Biochemist: The target is cysteine dioxygenase from the Bacillus cereus group. Where does our 68-residue minibinder sit on it?

Target: MLDSQTTSREFMEFIERVTLVVEQMKPNFLNELEDLLRKLVQTDSWLMIKNLVPDNNSYARYSLHHDSLNRFEVLALVWKNGQKTQLHDHDGTWGLEGVLSGQIQVHNFKQTKKIADNVFELQHTESVTLGRGETDRILPPTDCHIIEVDKQDIAITVHVYGKKLECFKVFEHTGEYNIYKSKKHNIK

Starting binder: MSDDDDDRDRDDDAEYQRLRSARNRAWDRYYELQAMGGGASEAEKRRALADFLEARQPFQDFRRRRRR

The predicted pose of the binder on its target:
């Protein structure tokens, strides 16, 4: 069965170039990867958007490519109707996010203190709106965020992570100022 | 949009890129030291993390002020 989401020459060239960059992993590798992603999300002609069905329960997650040596994974996420994530991290890996269609709000937090294995002090740092063609980074060890989309909006985002994500921490406010309790969320 | 608004937007974009680049360079150094494992001391790794967090703060403050 063909991968109905990503058969374009443009996407295959993107994957080839990303693979070369992660093979080398020079200190500035994220600059190169972000430039590649930013270019990719300037247009949507490479992606079969009609096949990216929103999910009523949460954002929909589509794997577009997983590197055979697990050095990175490329995903498309589909957002609608005011969908909003829990506050979460990315399991210690770097990440890049790009907006292919619509816009998202990103509420950034940083881990300022680890109090116990599952208790953290987190501080909201800023909220930004990212529109089509814009990108942002996720930089371990302290980055975590909430992503949301307005109730009347649909958005498609493209993500590159430094491994296949199988789990991440989600954080819930304890009621004490800036104190959160974490739990492991398994992706399936 | 007036010429004064265009000049302010260009100055803001330049400051955004300057602060972003500083954060990125500090993180790149931190990541490089982490990748060295035992080839870098724990003191070097802690200093690089601190430098990254210090470089990150002005960038985050700038973005908060722009509200985007």
């Amino acid at each position: 069965m063909l991968d109905s989401q990503t058969t374009s020459r443009e996407f295959m060239e993107f994957i080839e170039r990303v693979t070369l960059v992660v093979e080398q992993m020079k200190p500035n590798f994220l600059n190169e990867l972000e430039d590649l992603l930013r270019k990719l999300v300037q247009t949507d002609s490479w992606l079969m958007i009609k096949n990216l069905v929103p999910d009523n329960n949460s954002y929909a997650r589509y794997s577009l490519h997983h590197d055979s040596l697990n050095r990175f994974e490329v995903l498309a996420l589909v957002w609608k109707n005011g969908q909003k994530t829990q506050l979460h991290d990315h399991d210690g890996t770097w990440g890049l996010e790009g907006v292919l269609s619509g816009q998202i709000q990103v509420h950034n937090f940083k881990q300022t203190k680890k109090i116990a294995d599952n208790v953290f002090e987190l501080q909201h740092t800023e909220s930004v709106t990212l529109g089509r063609g814009e990108t942002d980074r996720i930089l371990p060890p302290t980055d975590c965020h909430i992503i949301e989309v307005d109730k009347q909006d649909i958005a498609i985002t493209v993500h590159v992570y430094g491994k296949k994500l199988e789990c991440f921490k989600v954080f819930e406010h304890t009621g004490e100022y800036n104190i959160y309790k974490s739990k492991k969320h398994n992706i399936k | 949009m007036s010429d004064d608004d265009d000049d302010r937007d260009r100055d803001d974009d330049a400051e955004y890129q300057r602060l972003r680049s500083a954060r990125n360079r500090a993180w790149d150094r931190y990541y490089e030291l982490q990748a060295m494992g035992g080839g870098a001391s724990e003191a070097e790794k802690r200093r690089a993390l601190a430098d990254f967090l210090e470089a990150r703060q002005p960038f985050q403050d700038f973005r908060r002020r722009r509200r985007r």

Structural biologist: Its two helices cover a hydrophobic patch formed by the target's Phe29, Leu30, Trp94, Leu139 and Pro140, and polar strands carrying Lys110, Thr125, Glu126 and Asp143. Every structure and binding effect we discuss is computed, not measured.

Biochemist: What happens in the first step, with W27M, F52I and Q60H?

Structural biologist: They are predicted to weaken binding greatly. The binder's Trp27 originally lies across the hydrophobic patch and hydrogen-bonds to the backbone of target Pro140, while its Phe52 meets target Leu139 and its Gln60 bonds to target Thr125. The variant cannot be placed reliably. Lost aromatic packing is plausible, but no single change can be blamed.

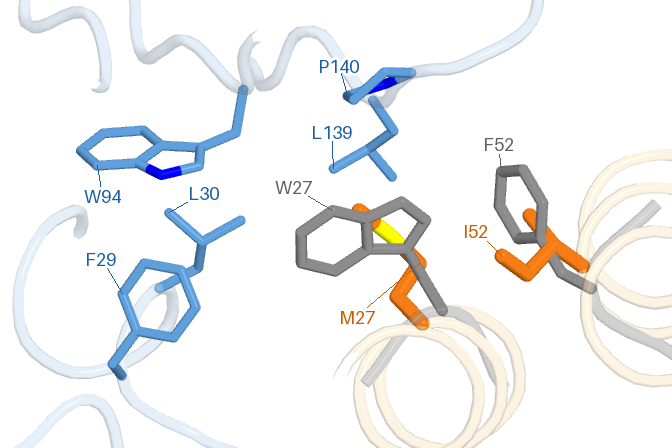
W27M and F52I on the earlier pose, with old side chains gray, new ones orange, and target residues including Phe29, Trp94 and Leu139 blue. Dashes in these pictures mark polar contacts in a single prediction; a bond that most other predictions lack is treated as absent in the text.

Biochemist: And R64Y alone?

Structural biologist: It is predicted to be tolerated, without gain, so the start remains the running best. On the binder's second helix, arginine's hydrogen bond to the backbone of target Thr125 gives way to tyrosine packing against target Glu126, perhaps an even trade.

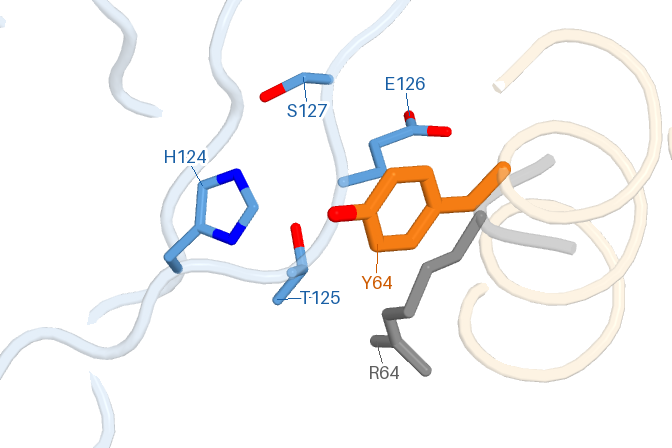
R64Y beside target Thr125 and Glu126.

Biochemist: What about Y31V, L53Y and R56K?

Structural biologist: The calculation strongly disfavors them. Beforehand, binder Tyr31 rests on target Met25 and Phe29, binder Leu53 grazes target Thr142, and binder Arg56 pairs with target Asp143. No dependable pose emerges afterward. Removing one ring might leave a gap, and adding another might crowd the interface.

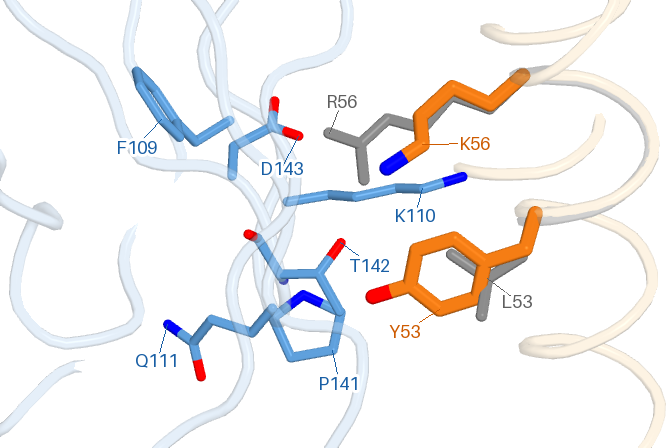
R56K and L53Y on the earlier pose, near target Lys110, Thr142 and Asp143.

Biochemist: How do R20L, F52S and L53I fare?

Structural biologist: They are expected to reduce affinity. The binder sits differently, losing the salt bridge from its Arg20 to target Glu34 and the packing of its Phe52 on target Leu139. Its Ile53 only brushes target Thr125. Either loss could matter.

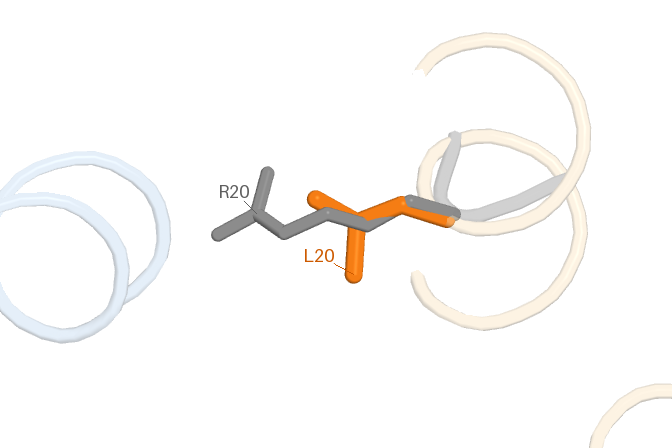
R20L, with the old binder laid onto the new pose.

Biochemist: What does R64L do?

Structural biologist: It is predicted to be very damaging. Leucine cannot make the side-chain hydrogen bond to target Thr125 and scarcely reaches that strand, while neighboring binder Arg63 loses its packing on target Val128. Unlike tyrosine, leucine seems to offer little in exchange.

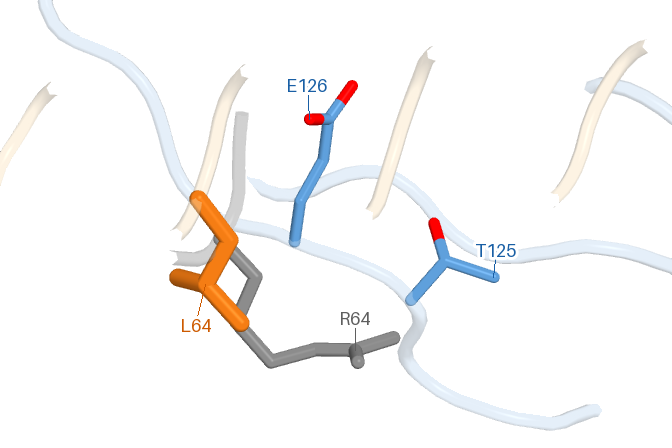
R64L with target Thr125 and Glu126.

Biochemist: And W27L, Q57Y and R64T together?

Structural biologist: That design is far less likely to bind, by the model. It gives up the binder's tryptophan in the hydrophobic patch and the side chains that hydrogen-bond to target Lys110 and Thr125. Leucine probably covers less of the patch, but without a trustworthy pose the cause stays uncertain.

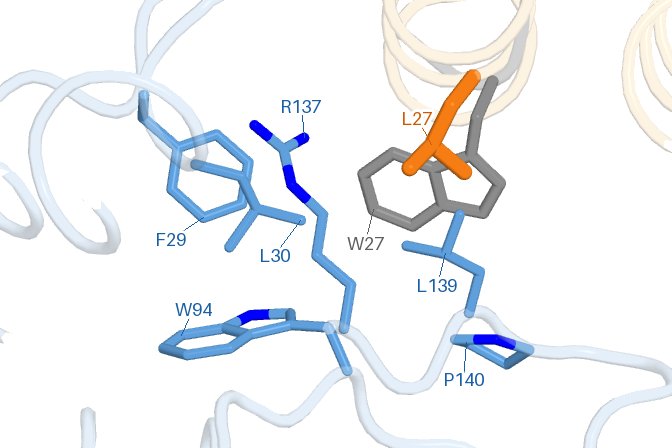
W27L on the earlier pose, among target Phe29, Leu30, Trp94 and Leu139.

Biochemist: What comes of N24Q, F52V and Q57R?

Structural biologist: Affinity is expected to fall sharply. The original binder residues contact the target's Arg137, Leu139 and Lys110, respectively, and the variant finds no convincing placement. Valine may fall short of the leucine, and arginine may repel the lysine, though neither idea is tested alone.

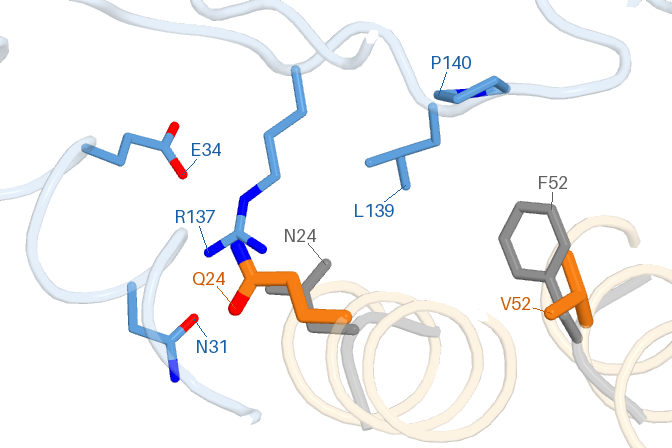
N24Q and F52V on the earlier pose, near target Arg137 and Leu139.

Biochemist: How about R56K by itself?

Structural biologist: It is favored by the calculation and becomes the running best. Lysine keeps the hydrogen bond to target Thr142 and the salt bridge to target Asp143, but drops arginine's contact with target Lys110, possibly easing repulsion between positive charges. Binder Asp28 also gains contact with target Asn28. This suggests that the earlier trio's trouble involves Y31V or L53Y.

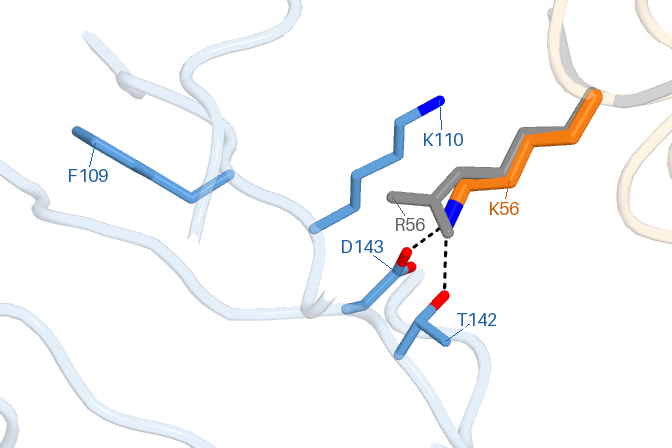
R56K with target Lys110, Thr142 and Asp143.

Biochemist: With Lys56 carried forward, what do Y31Q, R63K and R64Y do?

Structural biologist: They are predicted to weaken binding severely. In the running best, Tyr31 touches the target's Met25, Phe29 and Trp94, and binder Arg63 forms salt bridges with target Glu126 and Asp136. The variant has no reliable pose. Since R64Y alone looks neutral on the starting design, suspicion falls on the other two changes.

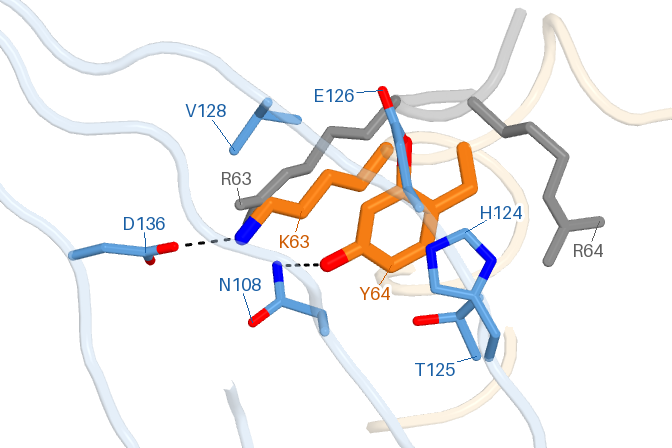
R63K and R64Y near target Glu126, Val128 and Asp136.

Biochemist: And R64D?

Structural biologist: It is heavily disfavored by the calculation. The bond to target Thr125 disappears, aspartate finds no lasting partner, and the binder shifts. A short acidic side chain is probably a poor neighbor for target Glu126.

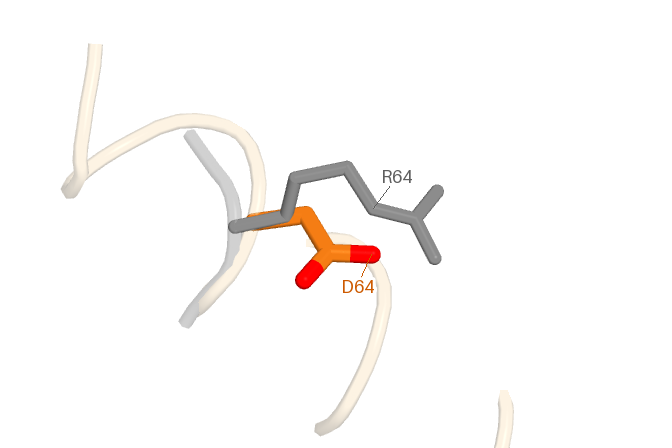
R64D, with the old binder superimposed on the new pose.

Biochemist: What about D6S, E32Q and K56Y?

Structural biologist: They are predicted to strengthen binding, and all three enter the running best. Binder Tyr56 packs against and hydrogen-bonds to target Asp143, replacing lysine's salt bridge there and its bond to target Thr142. Binder Gln32 bonds to the backbone of target Met25, whereas glutamate only skims target Pro27. Binder position 6 makes no stable contact either way. Elsewhere, binder Asn24 gains a hydrogen bond to target Arg137, and binder Gln60 loses its bond to target Thr125. The credit cannot be divided among the changes.

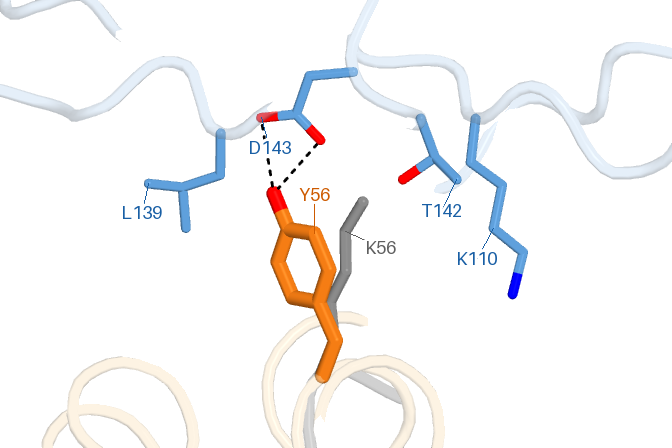
K56Y beside target Lys110, Thr142 and Asp143.

Biochemist: On that background, what does A35R do?

Structural biologist: Predicted binding is about the same, so it is not kept. The longer side chain reaches target Met25, which alanine does not, but the extra contact apparently adds little.

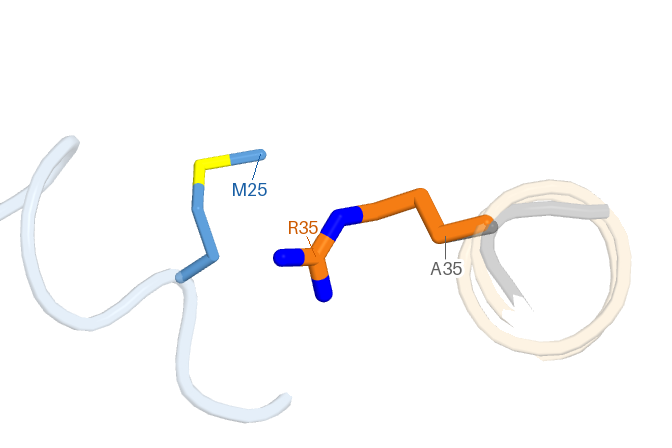
A35R with target Met25.

Biochemist: And D4R?

Structural biologist: It is expected to leave affinity essentially unchanged, and Asp4 stays. Neither side chain, near the binder's amino terminus, holds a contact with the target, which may explain why reversing the charge matters so little.

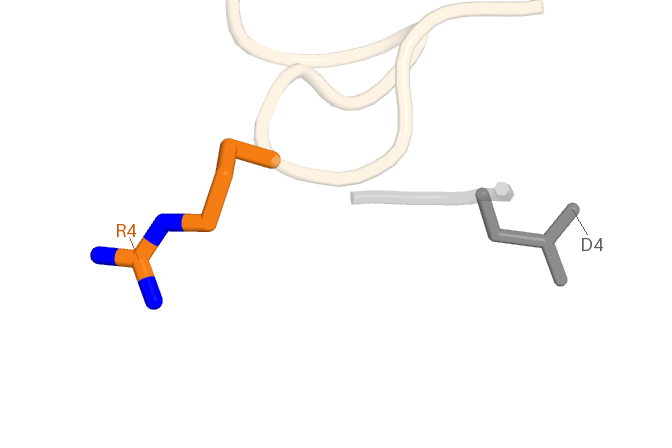
D4R, with the old binder overlaid on the new pose.

Biochemist: How does R64Y fare on this running best?

Structural biologist: Again it is predicted to be tolerated, and Arg64 stays. Tyrosine trades the backbone bond at target Thr125 for packing on target Glu126, while binder Gln60 loses its contact with that glutamate.

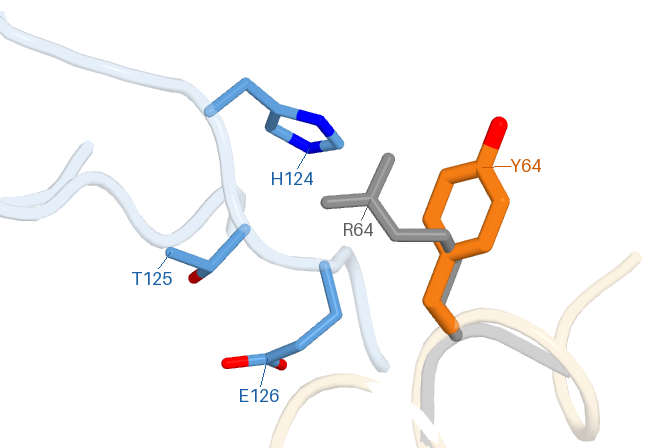
R64Y near target His124, Thr125 and Glu126.

Biochemist: What about Y31H?

Structural biologist: The model makes it much less likely to bind. Binder Tyr31 nestles against target Met25, Phe29 and Trp94, and with histidine no credible pose is found. This isolated change suggests that a smaller, more polar ring cannot serve that hydrophobic surface.

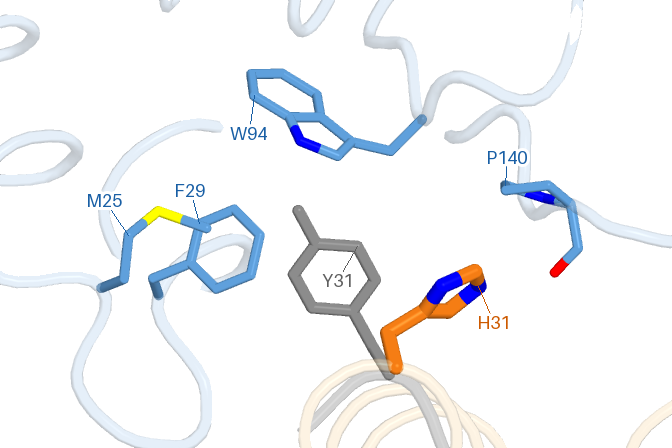
Y31H on the earlier pose, with target Met25, Phe29 and Trp94.

Biochemist: Which design comes out best overall?

Structural biologist: The one carrying D6S, E32Q and R56Y, the last reached by way of lysine. The calculation strongly favors it over the start, and its interface is confidently predicted.

Final binder: MSDDDSDRDRDDDAEYQRLRSARNRAWDRYYQLQAMGGGASEAEKRRALADFLEAYQPFQDFRRRRRR

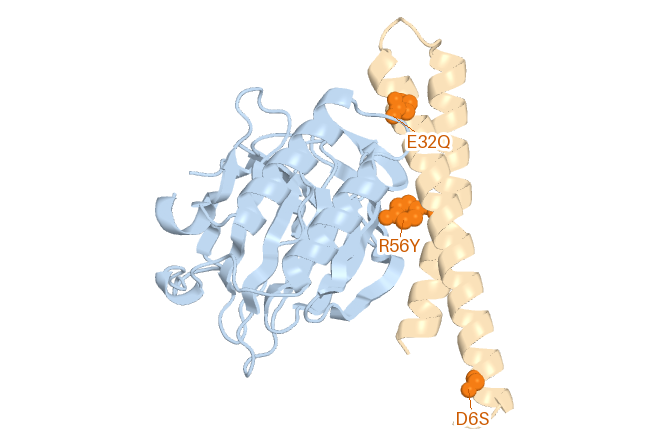
The final complex, with the target pale blue, the binder pale orange, and side chains that differ from the start as orange spheres.

Biochemist: So what does this target want from a binder?

Structural biologist: The predictions favor large aromatics over the hydrophobic patch: binder Trp27, Tyr31 and Phe52, although only Tyr31 is tested alone. Around them, the best design pairs its Arg20 with target Glu34 and its Arg63 with target Glu126 and Asp136. Binder position 56 suits a partner for target Asp143, with lysine favored over arginine, and tyrosine favored further in the company of Ser6 and of Gln32, which bonds to the target backbone.

Binder position 64 seems to need a side chain that engages the strand at target Thr125 and Glu126, as arginine and tyrosine do. The predictions argue against leucine or aspartate there, histidine at binder position 31, and combinations that shrink the central aromatics.